# Side-Chain Swaps in a Nanobody Facing an ACT Domain-Containing Protein

## The chemical problem at the site

The target was an ACT domain-containing protein from Nevskiales, and the sequence shown may be only one domain of it. The site lay mostly on its helices. It combined a nonpolar surface (Ala25, Val26, Leu61, Val62, Val65, Leu69 and the strand residue Phe52) with polar and basic groups (His29, Arg30, Arg57, Gln58, Gln64 and Arg68). A binder therefore had to cover greasy surface without mishandling the positive charge around it.

Target sequence: MSASTLVVYVLEADDRAGVMHAIAAVFAHRGLSMHSLLADTGRKPSRILVSFDGTERQQKLVQQVLTRLHHVQSVRVLRTDSPELRAIAVGRMCGPLPQLAEVIAQTQGDAVMLSGRYRDVEAAVSELESRGLIAEVARSLVAL

The binder was a nanobody, numbered here sequentially along the chain rather than by an antibody scheme.

Starting nanobody: EVQLVESGGGLVQAGGSLRLSCVASGITVRNAFLAWYRQPPGNERDWVATIVLEYIFYADSVKGRFTVSRDNAKNTLYLQMNSLEPEDTATYYCWDFASDIWGQGTLVTVSS

Predicted complex (target, then binder):
Amino acid sequence: MSASTLVVYVLEADDRAGVMHAIAAVFAHRGLSMHSLLADTGRKPSRILVSFDGTERQQKLVQQVLTRLHHVQSVRVLRTDSPELRAIAVGRMCGPLPQLAEVIAQTQGDAVMLSGRYRDVEAAVSELESRGLIAEVARSLVAL
Amino acid sequence: EVQLVESGGGLVQAGGSLRLSCVASGITVRNAFLAWYRQPPGNERDWVATIVLEYIFYADSVKGRFTVSRDNAKNTLYLQMNSLEPEDTATYYCWDFASDIWGQGTLVTVSS
């Protein structure tokens, strides 16, 4: 079996009846699920981000299927090392933060927000967690 | 454990038709995310068609000529191939998305 990796599909779609149902249906089967789905239907066209952890073959088929959905105008695929894939992480500080060179860190009270490239934000969160310096981390993805 | 068994391949003249079957066990075809692929001699496997729930998708090269269907009572996926061309010559495989399991394939040869 091939190794499984995370990708993010960036869809641009018309905000029409059934488009979200069709997107969700691609992932609605046993043993598989989306890691996340984020939709901005206030924009025109609507933008939908779907993160999926699968083998390269699974990822390619999902891309082919999503591209063919009615009312889907375009599909981009972003890998975790793409500079277009950005992340925001918010957590509770459990001690003084070290200098974090690759991310922007902003604090308010005992909360910290880390932002930057997905890969850099995840590396920063992982380091802080391993040192017990952050807890209760919530994350979101942004695609440029 | 998922098993997929293809059948129905053979030799057919250009313009002819064939119906391929993929009998599944270890999954329920009604709910499965299934695809047909084909491997022409000396080439890589190419995607042909996919069925997931009520949605069916086709590669551009076969759209309008091939039809996917399923028989839930027989737990079987079908590929009806019409207006066959020599370029359709390949071993046809059924593939289960979730398990990443392939059938052993069934050879289709289209003579001109």
């Amino acid at each position: 079996m091939s190794a499984s990796t995370l990708v993010v599909y960036v869809l641009e779609a018309d905000d029409r009846a059934g488009v979200m149902h069709a997107i969700a249906a691609v992932f609605a089967h046993r043993g598989l699920s989306m890691h996340s789905l984020l939709a901005d239907t206030g924009r025109k066209p609507s933008r939908i981000l779907v993160s999926f952890d699968g083998t390269e073959r699974q990822q390619k088929l999902v891309q082919q299927v999503l591209t063919r959905l009615h009312h889907v105008q375009s599909v981009r695929v972003l890998r975790t090392d793409s500079p277009e894939l950005r992340a925001i992480a918010v957590g509770r500080m459990c001690g003084p933060l070290p200098q974090l060179a690759e991310v922007i860190a902003q604090t308010q009270g005992d909360a910290v927000m880390l932002s930057g490239r997905y890969r850099d934000v995840e590396a920063a969160v992982s380091e802080l967690e391993s040192r017990g310096l952050i807890a209760e981390v919530a994350r979101s993805l942004v695609a440029l | 454990e998922v098993q997929l068994v293809e059948s129905g391949g053979g030799l057919v003249q250009a313009g002819g038709s064939l119906r391929l079957s993929c009998v599944a066990s270890g999954i329920t075809v009604r709910n499965a995310f299934l695809a047909w692929y084909r491997q022409p001699p000396g080439n890589e496997r190419d995607w042909v068609a996919t069925i997931v729930l009520e949605y069916i998708f086709y590669a551009d090269s076969v759209k309008g000529r091939f039809t996917v269907s399923r028989d839930n009572a027989k737990n079987t996926l079908y590929l009806q191939m019409n207006s066959l061309e020599p370029e359709d010559t390949a071993t046809y495989y059924c593939w289960d998305f979730a398990s990443d399991i392939w059938g052993q394939g069934t050879l289709v040869t289209v003579s001109s």

In the starting model, nanobody residues Phe33 (CDR1), Phe57 (CDR2), Trp95 and Phe97 (both CDR3) and the framework residue Trp47 covered much of the nonpolar surface. Asp100 in CDR3 formed a salt bridge with target Arg57, and Tyr55 in CDR2 hydrogen-bonded to target His21.

Every structure and every binding outcome below is a computed estimate, and only experiments could confirm it. Each design was compared with the running best, meaning the best design up to that point.

## Tyrosine 55 to arginine, tyrosine 58 to leucine, aspartate 100 to asparagine

This design combined two CDR2 swaps with one in CDR3. Together they are predicted to impair binding severely, so the starting nanobody remained the running best. Before the swaps, Tyr55 hydrogen-bonded to target His21 and lay against Ala22 and Ala25, Tyr58 only grazed Arg68, and Asp100 paired with Arg57. The new model placed the nanobody too uncertainly for its contacts to be read. The swaps removed a negative charge and added a positive one near a site with several basic residues, which may have contributed. The three effects cannot be separated.

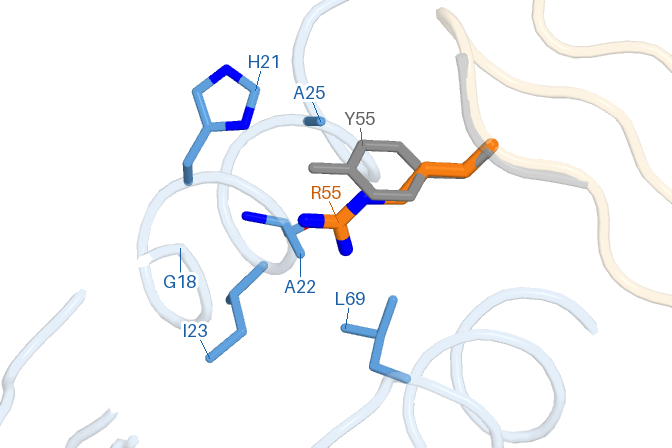
Tyrosine 55 to arginine, with the old side chain gray, the new one orange and target residues including His21, Ala22 and Ala25 blue; the variant is laid onto the earlier design's pose. These views use one predicted model apiece and draw its polar contacts as dashes; the discussion ignores those that don't recur across predictions.

## Phenylalanine 33 to isoleucine

This design changed one CDR1 residue, Phe33, to isoleucine. The swap is predicted to destabilize the complex by a large margin, and it was not kept. Phe33 had rested against target Val26, His29 and Leu61, while the isoleucine version gave no reliable placement. Isoleucine is also nonpolar, so greasiness alone was apparently not enough. The likely shortfall is the size and flat aromatic face of phenylalanine.

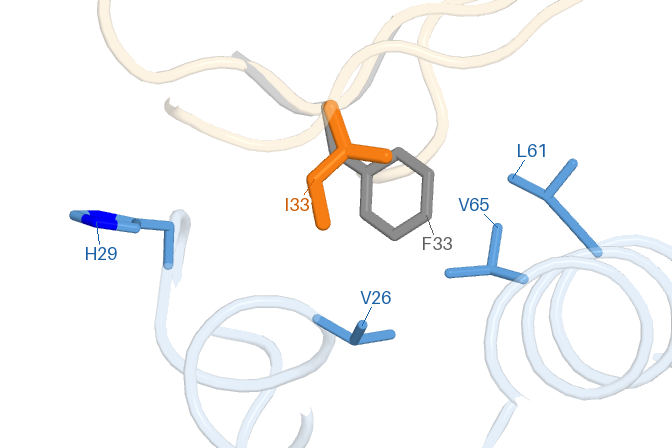
Phenylalanine 33 to isoleucine, shown with target residues Val26, His29, Leu61 and Val65.

## Alanine 98 to aspartate

This design put an aspartate at position 98 in CDR3. The swap is predicted to improve binding, and it became the new running best. Alanine 98 had made only marginal contact with target Arg30, Leu32 and Gln58. Aspartate 98 instead hydrogen-bonded to His29 and lay against it, although neighboring Phe97 lost its contact with Leu32. The gain probably reflects a polar, acidic side chain finding a suitable partner in histidine.

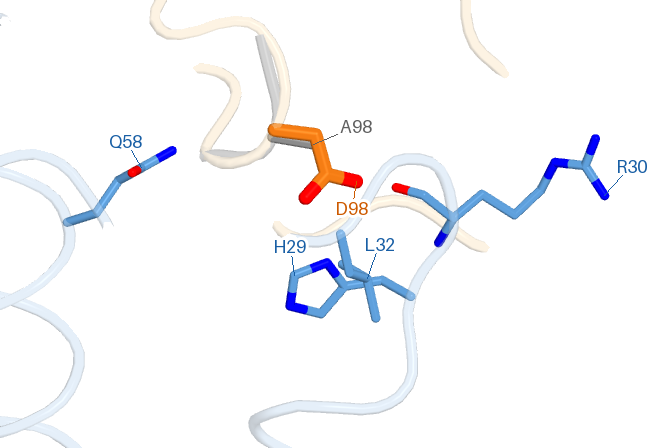
Alanine 98 to aspartate, shown with target residues His29, Arg30, Leu32 and Gln58.

## Alanine 32 to serine

This design changed Ala32 in CDR1 to serine. Predicted binding was essentially unchanged, and the running best kept its alanine. Neither side chain had a steady contact with the target, so a small polar group replacing a small nonpolar one had little to act on.

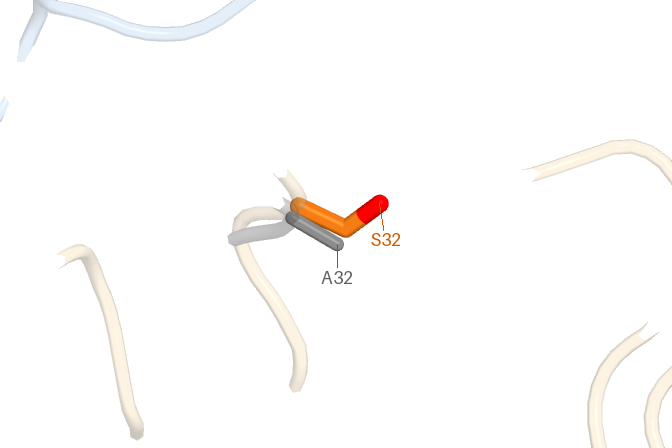
Alanine 32 to serine, with no target residue close enough to be drawn.

## Alanine 35 to serine, valine 52 to leucine, tyrosine 58 to threonine

This design joined one CDR1 swap to two in CDR2. No meaningful change in binding is predicted, and none of the three was carried forward. Residue 35 grazed target Leu61 both before and after. Leucine 52 settled against Val26, where valine had made only light contact with Ala25, Val26 and His29. Residue 58 kept its hydrogen bond to Arg68, as it could, because that bond came from the nanobody's backbone. Elsewhere, Leu53 lost contact with Ala25 and Phe97 lost contact with His29. These small gains and losses may have offset one another.

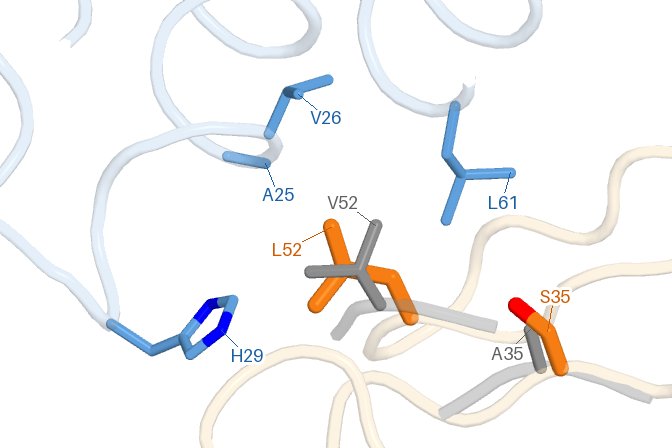
Valine 52 to leucine and alanine 35 to serine, shown with target residues Ala25, Val26, His29 and Leu61.

## Aspartate 98 to arginine

This design replaced the newly acquired Asp98 in CDR3 with arginine. The swap is predicted to impair binding severely, and aspartate stayed. Asp98 had hydrogen-bonded to target His29, whereas the arginine version left the nanobody without a dependable position. A likely reason is charge: arginine brought a long, positive side chain to a spot bordered by His29 and Arg30.

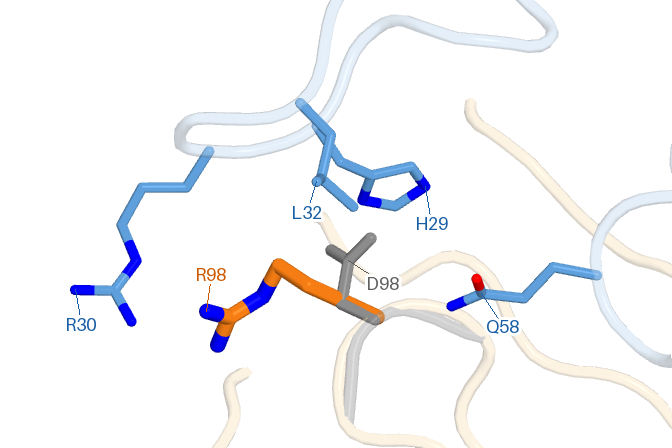
Aspartate 98 to arginine, shown with target residues His29, Arg30, Leu32 and Gln58.

## Glutamate 54 to leucine

This design changed Glu54 in CDR2 to leucine. The modelled interface neither improved nor deteriorated appreciably, and glutamate was retained. Glu54 had only brushed target His21, and leucine made no steady contact at all. Nearby, Val52 gained contact with Val26. With so little touching the target at position 54, a neutral result is unsurprising.

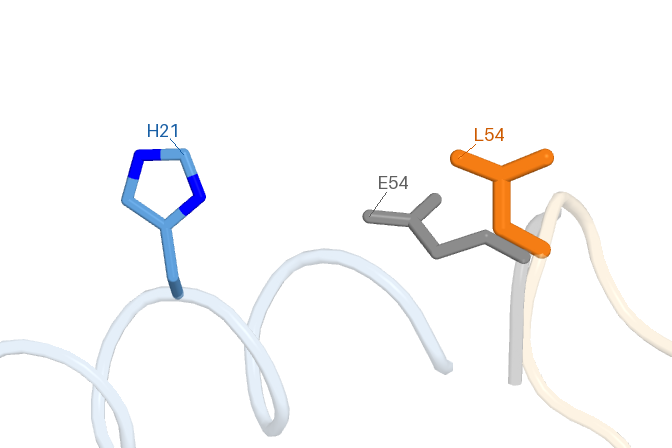
Glutamate 54 to leucine, shown with target residue His21.

## Phenylalanine 97 to threonine

This design swapped Phe97 in CDR3 for threonine. A large predicted loss of binding followed, and phenylalanine stayed. Phe97 had been in contact with target His29, Phe52, Gln58, Leu61 and Val62, while its backbone hydrogen-bonded to Gln58. The threonine model offered no trustworthy pose. Threonine is much smaller and more polar, so it probably could not fill the same nonpolar space.

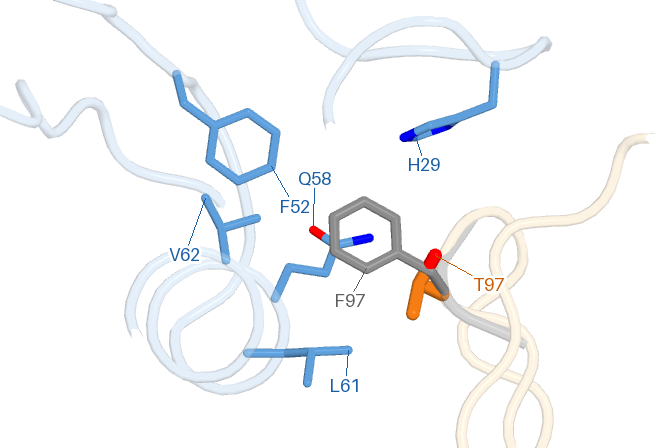
Phenylalanine 97 to threonine, laid onto the earlier design's pose, with target residues His29, Phe52, Gln58, Leu61 and Val62.

## Leucine 53 to glycine

This design removed the side chain at position 53 in CDR2 by changing leucine to glycine. The swap is predicted to improve binding, and it joined Asp98 in the running best. Leu53 had rested against target Ala25, and glycine made no steady contact. The contacts therefore do not explain the gain: the design lost a nonpolar touch and still ranked higher.

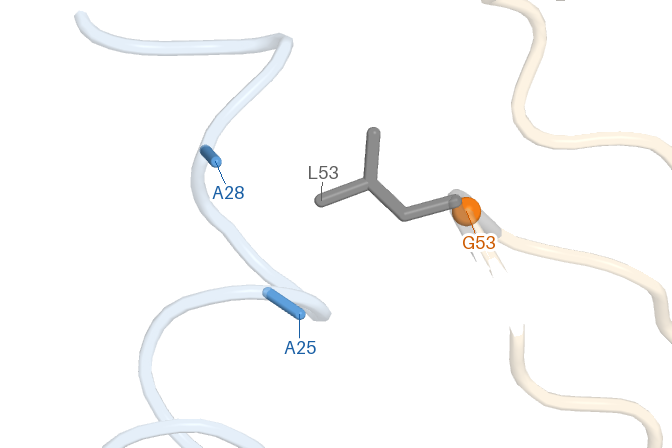
Leucine 53 to glycine, shown with target residues Ala25 and Ala28.

## Tryptophan 95 to threonine, phenylalanine 97 to histidine, aspartate 100 to glutamine

This design changed three CDR3 residues at once. The combination is predicted to destabilize the complex greatly, and none of it was kept. Before, Trp95 covered target Arg57, Gln58 and Leu61, Phe97 reached Phe52, Gln58 and Val62, and Asp100 held its salt bridge with Arg57. Afterwards the nanobody sat elsewhere on the target: His97 contacted and hydrogen-bonded to Ser140, Gln100 lay against Leu38, and Thr95 had no steady contact. Losing two large nonpolar side chains and a charge pair together plausibly weakened the hold on the original site, but no single swap can be blamed.

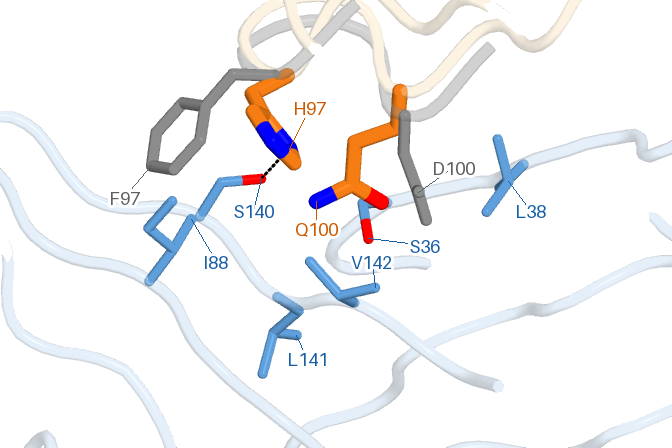
Phenylalanine 97 to histidine and aspartate 100 to glutamine, with the old binder laid onto the new pose and target residues including Leu38 and Ser140.

## Phenylalanine 97 to leucine

This design tested leucine alone at position 97. It too is predicted to impair binding severely, and Phe97 remained. The original side chain had touched target Phe52, Gln58 and Val62, but the leucine version could not be placed with confidence. Since leucine is nonpolar, the result suggests that this position needs the bulk or aromatic character of phenylalanine as well as its greasiness.

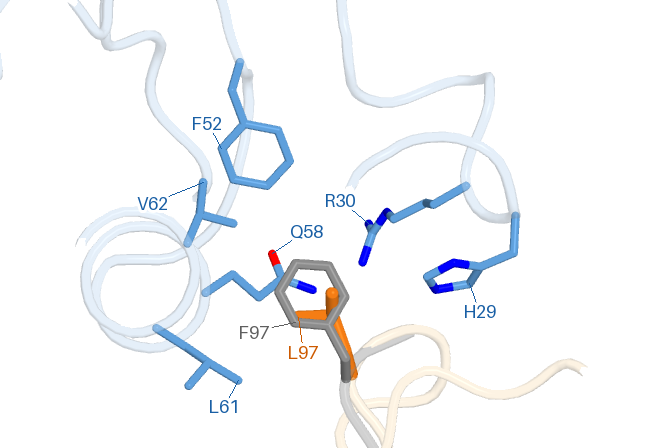
Phenylalanine 97 to leucine, laid onto the earlier design's pose, with target residues including Phe52, Gln58 and Val62.

## Glutamate 54 to glycine, isoleucine 56 to proline, phenylalanine 57 to tyrosine

This design altered three CDR2 residues. A predicted gain in binding resulted, and all three swaps entered the running best. Residues 54 and 56 had no steady target contact afterwards. Tyr57 kept phenylalanine's contacts with target Val65 and Leu69 but lost the one with Arg68. Val52 gained contact with Val65, while Thr50 lost Leu61 and Tyr55 lost both its hydrogen bond to His21 and its contact with Ala22. On balance these contacts do not account for the improvement, and the credit cannot be divided among the swaps.

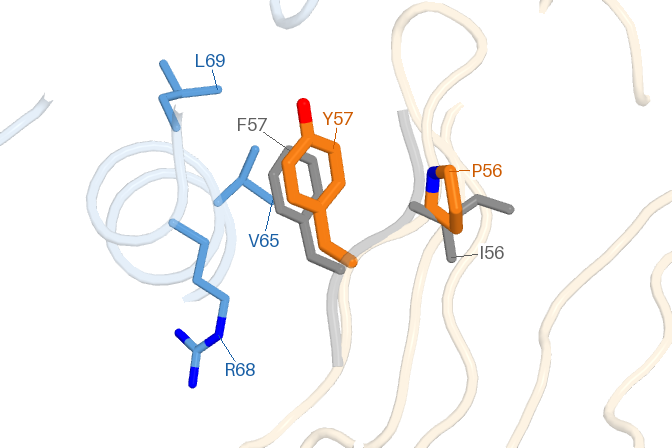
Phenylalanine 57 to tyrosine and isoleucine 56 to proline, shown with target residues Val65, Arg68 and Leu69.

## Phenylalanine 97 to aspartate

This design placed an aspartate at position 97. The swap is predicted to impair binding by a wide margin, and phenylalanine was kept. Phe97 had been touching target His29, Phe52, Gln58 and Val62, and the aspartate model yielded no pose firm enough to interpret. A small, charged side chain is probably a poor replacement beside Phe52 and Val62, even with His29 nearby.

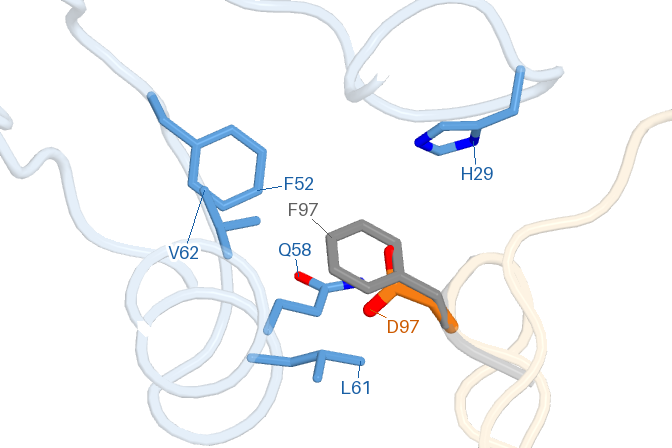
Phenylalanine 97 to aspartate, laid onto the earlier design's pose, with target residues His29, Phe52, Gln58, Leu61 and Val62.

## Phenylalanine 33 to arginine

This design put arginine at position 33 in CDR1. The complex is predicted to be strongly destabilized, and the swap was dropped. Phe33 had lain against target His29 and Leu61, and with arginine the placement became unreliable. Arginine is long enough to reach, but its charge likely suits nonpolar Leu61 poorly.

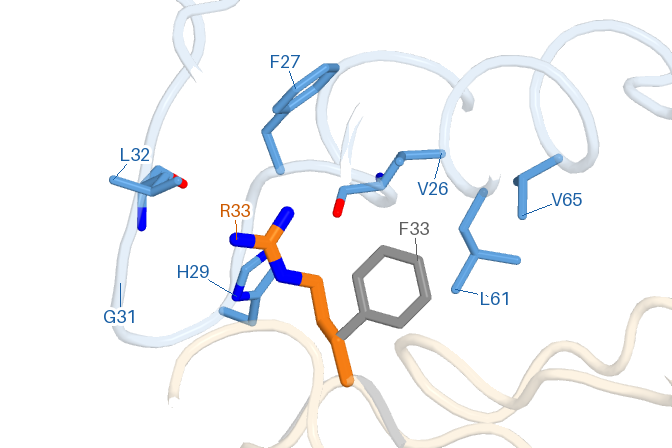
Phenylalanine 33 to arginine, laid onto the earlier design's pose, with target residues including His29 and Leu61.

## Tryptophan 95 to glutamine

This design changed Trp95 in CDR3 to glutamine. The modelled interface deteriorated clearly, though less drastically than in the designs that lost their pose, and tryptophan stayed. Trp95 had covered target Arg57, Gln58 and Leu61, while Gln95 only skimmed Arg57. Phe97 picked up contact with Leu61, but Val52 lost Val65. The smaller, polar side chain probably could not replace tryptophan's broad nonpolar surface.

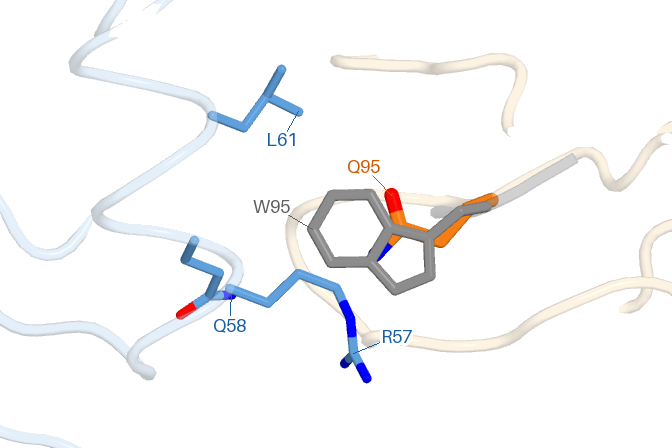
Tryptophan 95 to glutamine, shown with target residues Arg57, Gln58 and Leu61.

## Phenylalanine 33 to lysine

This design tested lysine at position 33. It is predicted to impair binding severely, and Phe33 was retained. The contacts with target His29 and Leu61 could no longer be traced in any dependable pose. As with arginine, a flexible positive chain probably makes a poor substitute for an aromatic ring here.

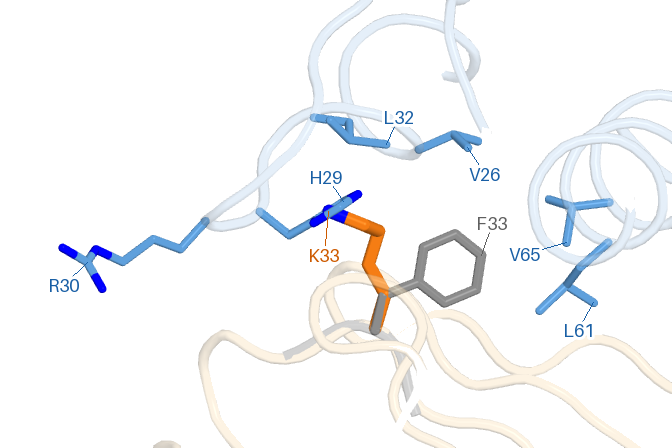
Phenylalanine 33 to lysine, laid onto the earlier design's pose, with target residues including His29 and Leu61.

## The overall best design

The overall best was the design carrying alanine 98 to aspartate, leucine 53 to glycine, glutamate 54 to glycine, isoleucine 56 to proline and phenylalanine 57 to tyrosine. Its predicted binding was far better than that of the starting nanobody, and its modelled pose was confident.

Final nanobody: EVQLVESGGGLVQAGGSLRLSCVASGITVRNAFLAWYRQPPGNERDWVATIVGGYPYYADSVKGRFTVSRDNAKNTLYLQMNSLEPEDTATYYCWDFDSDIWGQGTLVTVSS

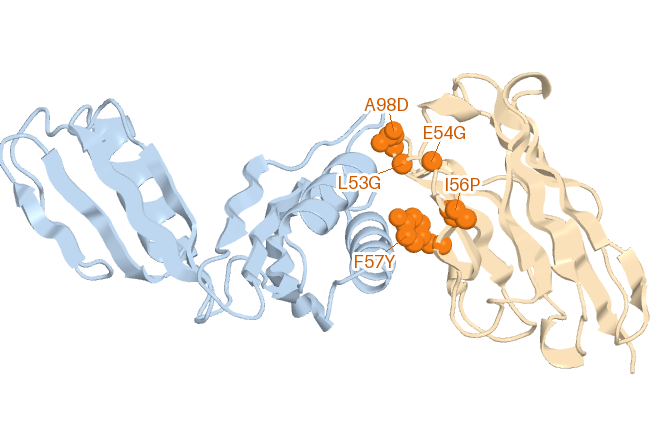
The whole final complex, with the target pale blue, the binder pale orange and the side chains that differ from the start as orange spheres.

## What this target wants from a binder

The predictions favor large aromatic side chains at three nanobody positions. Phe33 meets target His29 and Leu61, and isoleucine, arginine and lysine all fared far worse there. Phe97 meets His29, Phe52, Gln58 and Val62, and threonine, leucine and aspartate each failed badly alone, as did histidine within a combination. Trp95 covers Arg57, Gln58 and Leu61, and glutamine cost it a plain loss. Small or polar replacements at these positions are best avoided, and at 33 and 97 even a nonpolar aliphatic one was not enough.

At position 98, beside target His29, an acidic side chain is favored over alanine, and arginine is to be avoided. Keeping Asp100 opposite Arg57 looks sensible, but its swaps were tested only in combinations, so its own worth remains unproven.

CDR2 was more tolerant. Glycine at 53 is favored, and the set of Gly54, Pro56 and Tyr57 is favored as a group, though the contacts explain neither gain. Leucine at 54 made no difference, nor did serine at 32, which suggests that positions with little target contact offer little to win through side-chain chemistry alone. Trp47 against Leu61, Gln64 and Arg68, and Asp60 in a salt bridge with Arg68, also belong to the final modelled interface, but neither was varied.